Researcher: The target is a YqcC-like domain-containing protein from Alteromonas.

Target sequence: MNQANSSRHLAFINALEQLEAVMQQDGVWPDEVPNDQALKNAIGSKVPFAADCFSFEAWLAFVFIPKMRILLSQSHPIPAMQITPAAEVYLSPANQSTLSALKNIDDIASGDIG

Starting binder sequence: MKTLVDLAEEFLKKNYKGTGAKYLIEWLKAAKEEGLAEKPTKEDIYVVADIVQFYEPSDMYVELRKFLEKQ

The two are predicted to dock like this:
């Protein structure tokens, strides 16, 4: 793993921790953890964000964040992503801390840190 | 010798030209070039495919899963 990837991986790990924290602060972190079958259905969904079976908040909490942590723990590259536009559709404008954390994640994934 | 990553890349290049497929192919190439101690699994590839399908809602994710499960 080269040194530039290590810095981006660390930044992304910190951004995921911040996302979880601000989702809890904004009150958008889901109260209920999905059972194994519900999670399996969401992971296998053919619809973006598993919208056929999960809320956007649940997809973030139980699909996106855990999967990205696994990829980072295995030192795999960070894929390009642009989650913020969808978040602006699905989340309330009052959830500015969550929206800002997602923007930061998108920036890190695209190589725009700063 | 063809790895899972090689097979996924070839399948995508043959069947898809959109932005999502492009980003997934770039991720596969980067993962191959990084000299990773652990190679991507099928589940790793499916996670990335799910993420990049935002750029190109299509049958790519479903068809990639079908293809790789046969390998």

Modeller: All structures and binding changes here are computed, not measured in the lab.

Researcher: Say we put F54A/Y55F into the binder. Gain, loss, or no real change in binding?

Modeller: A large predicted gain, and this becomes the running best. In binder helix 3, A54 gives up the old ring's packing against target F49 and I83, while binder D50 picks up F49. F55 loses tyrosine's hydrogen bonds to the backbone of target M81 and Q82, but still lies against both and adds A80. A nonpolar ring may suit that patch, though the mutations aren't separated.

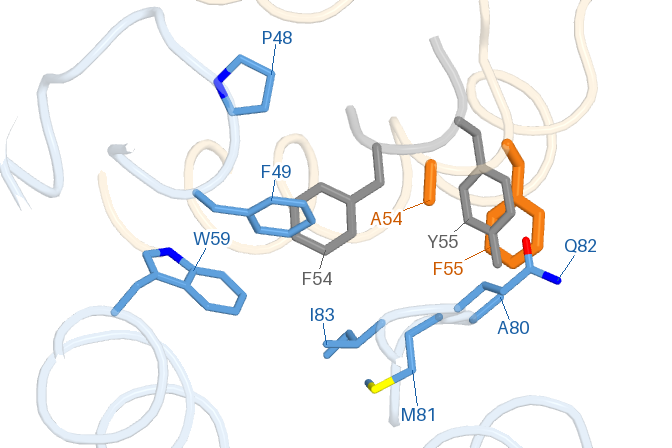
Y55F and F54A near target F49 and A80 to I83, with old side chains gray, new ones orange and target residues blue. Here and below, any dashes link polar atoms that lie close in one sampled model; the text counts only contacts that most of the models share.

Researcher: Is W27K/E34V/F55Y bad news for binding?

Modeller: Yes, predicted binding suffers badly, and no reliable bound arrangement emerges. In the running best, W27 on binder helix 2 rests against target L71, P77 and P79 and hydrogen-bonds to the P77 backbone. Charged, flexible lysine is probably a poor substitute. Binder E34 has no stable contact to lose, but F55 does, so the blame may be shared.

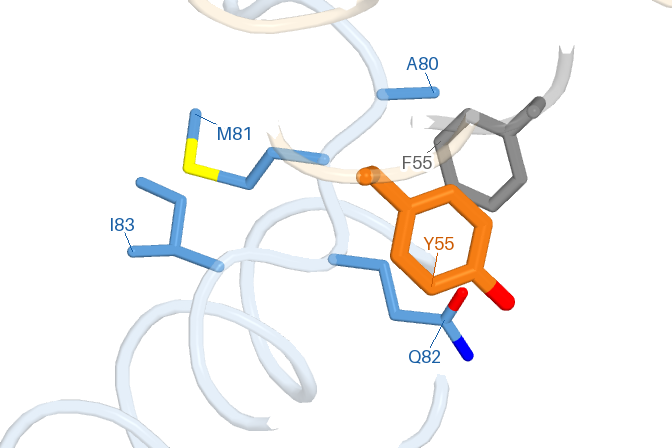
F55Y laid onto the earlier design's pose, beside target A80, M81 and Q82.

Researcher: If A31H/E38S/E43I were built, would it beat the running best?

Modeller: Probably not; it is predicted to fall far short. H31 in binder helix 2 gains a hydrogen bond to target H76. However, the binder's loop residue 38 trades packing on target Q74 and a backbone hydrogen bond to H76 for a bond to Q74's backbone. Binder residue 43 also largely lets go of target I43. The new bonds apparently don't repay the losses.

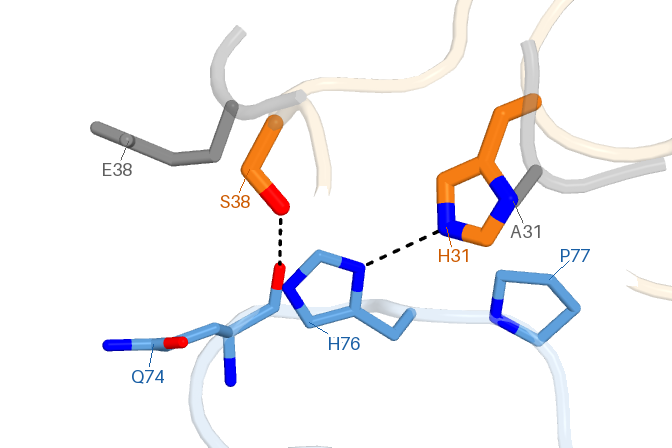
E38S and A31H near target Q74, H76 and P77, with the old binder laid onto the new pose.

Researcher: Classify V52I/F55W as affinity-enhancing, affinity-reducing or neutral.

Modeller: Affinity-reducing, in the prediction. On binder helix 3, residue 52 only grazes the target either way. W55 keeps target M81 and Q82 but loses A80, and binder R65 loses its hydrogen bond to the target G44 backbone. The larger ring may fit less neatly, although V52I could contribute.

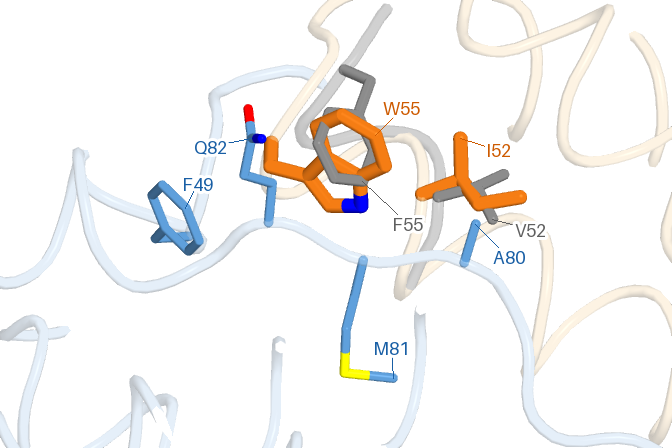
F55W and V52I near target F49, A80, M81 and Q82, with the old binder laid onto the new pose.

Researcher: Does Y23S/A30L/P40Y impair binding?

Modeller: Yes, predicted binding is impaired. In binder helix 2, S23 replaces ring packing on target A80 with a hydrogen bond to its backbone. The bulkier L30 and loop residue Y40 keep their target partners, P77 and H76. Yet binder W27 loses target L71, and binder E38 loses target Q74 and H76, suggesting that the added bulk unsettles its neighbours.

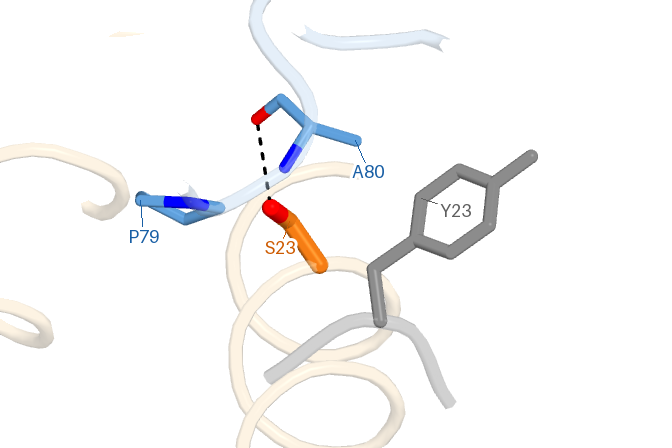
Y23S beside target P79 and A80.

Researcher: What does L36F do to affinity?

Modeller: It sharply reduces predicted affinity. L36, in a binder loop, skims target Q74, S75 and H76, whereas phenylalanine meets target M1. Farther away, binder E43 and V47 lose packing on target I43 and V63, and binder Y61 loses its hydrogen bond to the target S45 backbone. The ring may change how the whole binder sits.

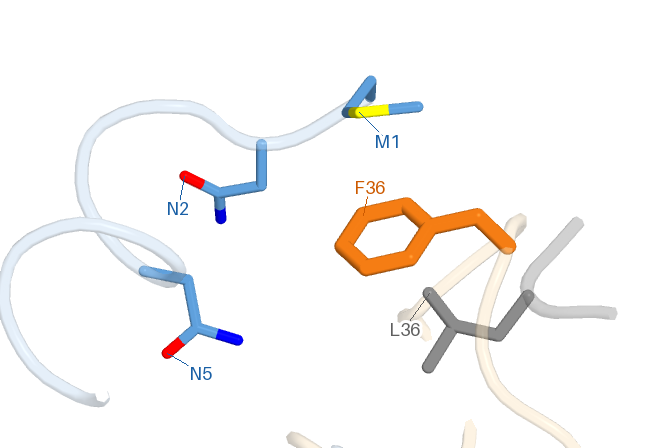
L36F near target M1, N2 and N5, with the old binder laid onto the new pose.

Researcher: Say we introduce Y23N/F55Y/R65M. Gain, loss, or no real change?

Modeller: A predicted loss. Binder N23 still touches target A80, but Y55 has no lasting contact where phenylalanine covers A80, M81 and Q82. In binder helix 4, M65 stays against target G44 but cannot supply arginine's hydrogen bonds to the I43 and G44 backbone. Either loss could matter.

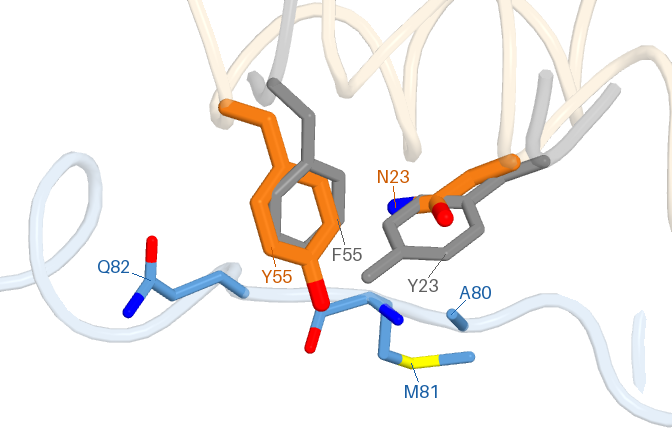
F55Y and Y23N beside target A80, M81 and Q82.

Researcher: Would L36F/V47A/V48W beat the running best?

Modeller: Probably not; its computed binding falls short. On binder helix 3, W48 extends from valine's partner, target P79, to M68, L71 and H76, hydrogen-bonding to the histidine. Binder F36 now meets target H76 and P77, while binder A47 surrenders target V63 and K67. The binder docks differently, so these contacts don't reveal which mutation costs most.

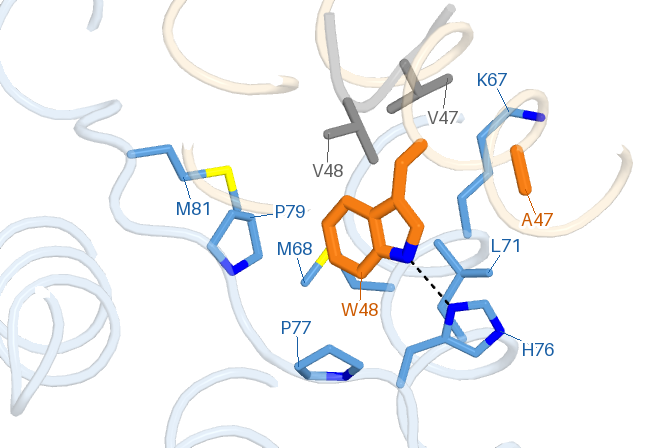
V48W and V47A among target K67, M68, L71, H76 and P79.

Researcher: Is W27I/V62E bad news for binding?

Modeller: Yes, modelled binding drops steeply, leaving no dependable pose. The design removes both the W27 ring from the target's P77 and P79 and the nonpolar V62, on binder helix 4, from target K46. Glutamate might seem a natural partner for that lysine, but nothing here shows them pairing.

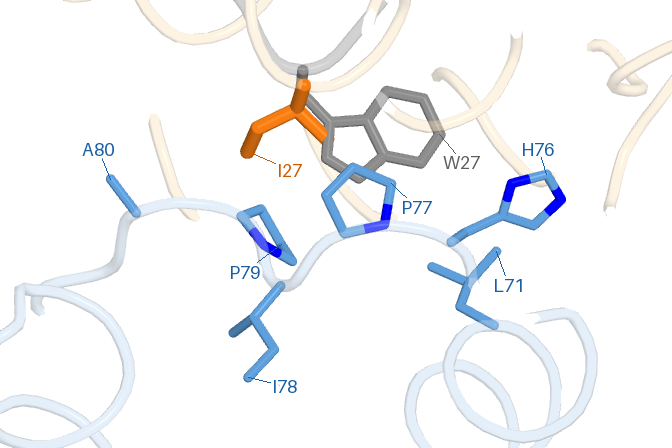
W27I laid onto the earlier design's pose, near target L71, P77 and P79.

Researcher: How would you classify W27I alone: enhancing, reducing or neutral?

Modeller: Strongly affinity-reducing, by prediction, again without a credible pose. That isolates binder W27. Isoleucine is hydrophobic too, so the site probably needs more: a broad, flat ring against the target's prolines, an NH to donate to the P77 backbone, or both.

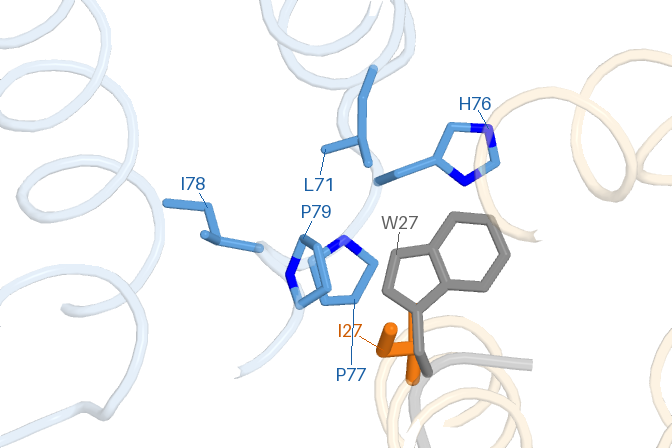
W27I beside target L71, H76, P77 and P79.

Researcher: Does Y23V/P40N/V47L impair binding?

Modeller: Yes, predicted binding is severely impaired. Binder V23 retains target A80, but N40 in the loop nearly leaves target H76. Binder residue 47 keeps target K67 and swaps V63 for L71, which binder W27 no longer reaches. Binder E38 also loses target Q74 and H76. Leucine may crowd the tryptophan, or removing proline may loosen the loop.

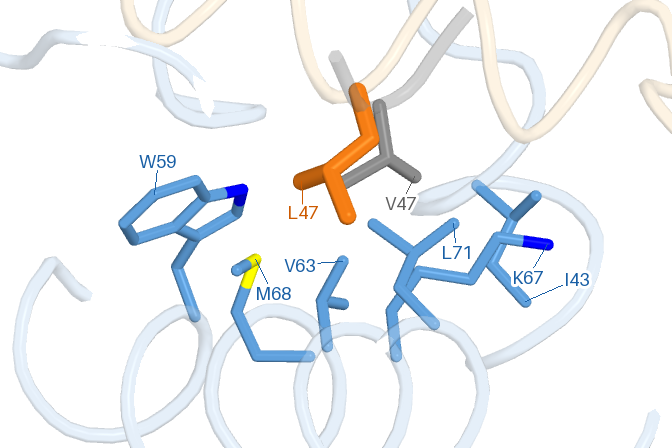
V47L among target I43, V63, K67 and L71.

Researcher: What does Y23Q/A30E/Q53Y do to affinity?

Modeller: It lowers expected affinity. The mutated residues keep their respective target partners, A80, P77 and P48. Elsewhere, binder D50 trades packing on target F49 for a hydrogen bond to W59, binder I51 moves from target W59 to P79, and binder R65 loses its bond to the target G44 backbone. These mixed changes offer no clear explanation.

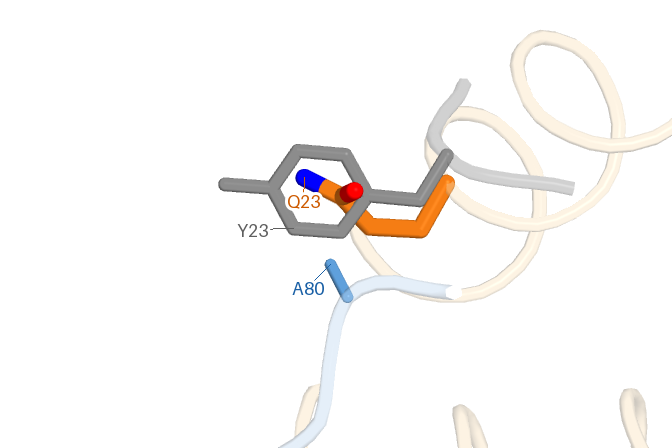
Y23Q beside target A80.

Researcher: Say we make P40V/F55L/Y61K. Gain, loss, or no real change?

Modeller: A predicted gain, making this the running best. On binder helix 4, K61 gives up tyrosine's packing on target K46 but hydrogen-bonds to the backbone of I43 as well as S45. Lysine's flexible, charged tip plausibly suits backbone carbonyls. Binder V40 and E38 withdraw from target H76 while binder W27 and L36 close in, and L55 holds only target Q82. No single mutation can take the credit.

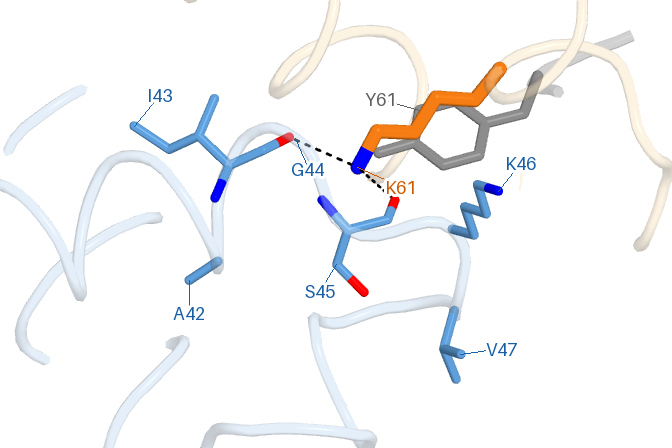
Y61K near target I43, G44, S45 and K46.

Researcher: Assuming E43I/D44W/V48S were built on that, would it beat the running best?

Modeller: Probably not; it is predicted to be far weaker, with no trustworthy placement. All the mutations lie on binder helix 3. They remove D44's salt bridge to target K67, put polar serine where V48 meets target P79, and alter the side chain against target I43. Disrupting charge pairing and nonpolar packing together is probably too much.

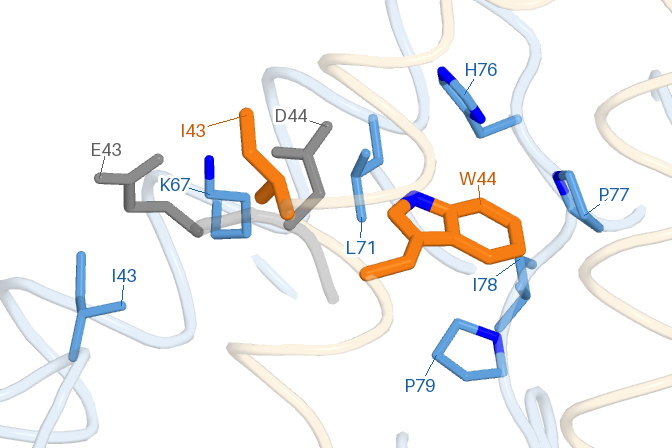
D44W and E43I laid onto the earlier design's pose, near target I43, K67 and L71.

Researcher: Is W27A/L36T/E43D bad news for binding?

Modeller: Yes, predicted binding suffers greatly, and the binder's position is uncertain. Alanine strips away the W27 ring that spans target L71, H76, P77 and P79. Given W27I, that may be enough, although shortening binder L36 and E43 could also weaken contact with target H76 and I43.

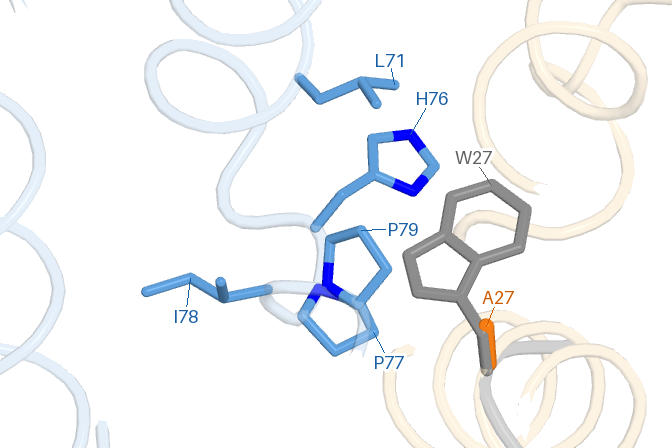
W27A laid onto the earlier design's pose, near target L71, H76, P77 and P79.

Researcher: Classify A30L as enhancing, reducing or neutral.

Modeller: Predicted to be affinity-reducing. Alanine and leucine both touch target P77 from binder helix 2, but leucine shifts the pose. Despite new contacts elsewhere, binder W27, L36 and E43 lose target L71, H76 and I43, respectively. A small side chain probably lets this helix sit snugly against the proline.

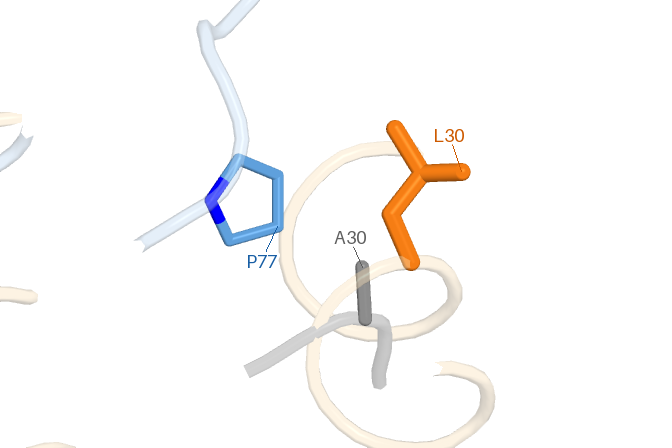
A30L beside target P77.

Researcher: Does L36K/L55W/R65K impair binding?

Modeller: No, predicted binding is about the same, so the running best stays. Binder K36 still lies against target H76, perhaps through its hydrocarbon stem. Binder W55 adds target M81, while K65 touches target G44 without arginine's hydrogen bond, and binder W27 loses target H76. Gains and losses may cancel.

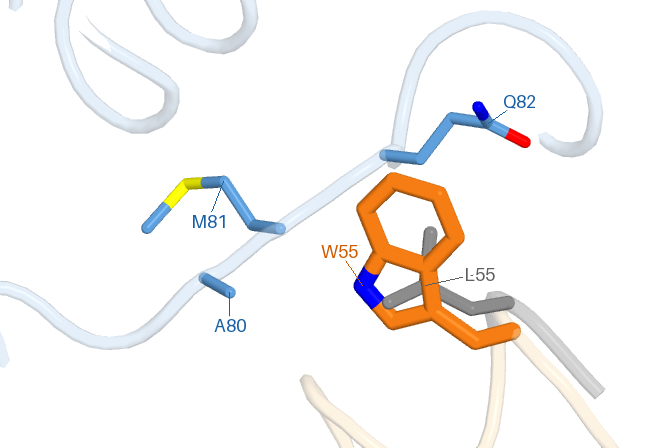
L55W beside target A80, M81 and Q82.

Researcher: What does L55F do to affinity?

Modeller: It raises predicted affinity and is kept. From binder helix 3, leucine reaches only target Q82, whereas phenylalanine covers A80, M81 and Q82. That broader fit seems to outweigh binder W27 leaving target H76 and binder I51 leaving target P79. It also suggests that the earlier gain comes from P40V, Y61K or both, despite F55L.

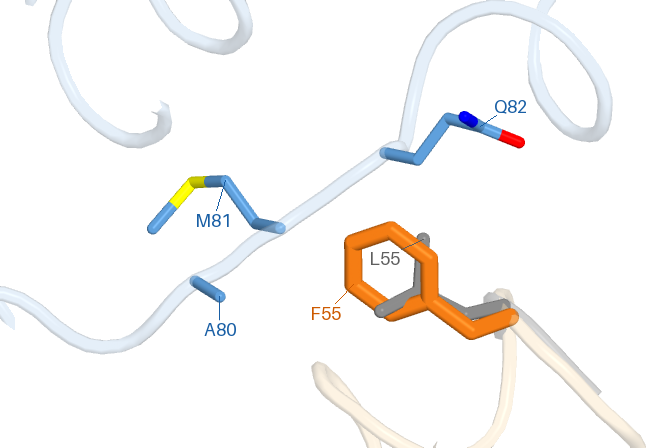
L55F beside target A80, M81 and Q82.

Researcher: Which design is best overall?

Modeller: That one, which carries P40V/F54A/Y55F/Y61K relative to the start. It is predicted to bind far better, with a confidently modelled interface.

Final sequence: MKTLVDLAEEFLKKNYKGTGAKYLIEWLKAAKEEGLAEKVTKEDIYVVADIVQAFEPSDMKVELRKFLEKQ

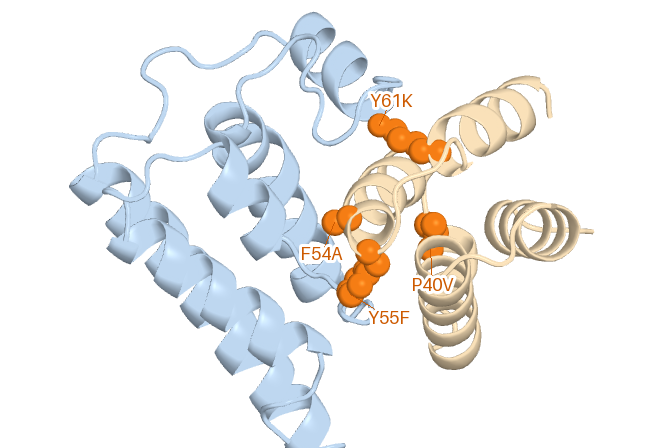
The whole final complex, with the target pale blue, the binder pale orange and side chains that differ from the start as orange spheres.

Researcher: What does this target want from a binder?

Modeller: The predictions favor aromatic rings along the target loop from P77 to Q82. Single mutations give the clearest support: tryptophan at binder position 27 to cover the prolines and bond to the backbone, phenylalanine at 55 to span A80 to Q82, and a small alanine at 30.

The rest is less certain, coming from combined mutations or contacts alone. On binder helix 3, the favored design has an acidic D44 opposite target K67, compact valines at 47 and 48, and alanine at 54. Binder I51, never varied, sits among the target's nonpolar W59, F64, M68 and M81. On binder helix 4, K61 donates hydrogen bonds to the target backbone at I43 and S45.

The predictions disfavor replacing binder W27, enlarging A30, putting phenylalanine at 36, or changing positions 43, 44 and 48 together. A bulkier side chain that gains a local contact can still lower predicted binding if it disturbs the rest of the interface.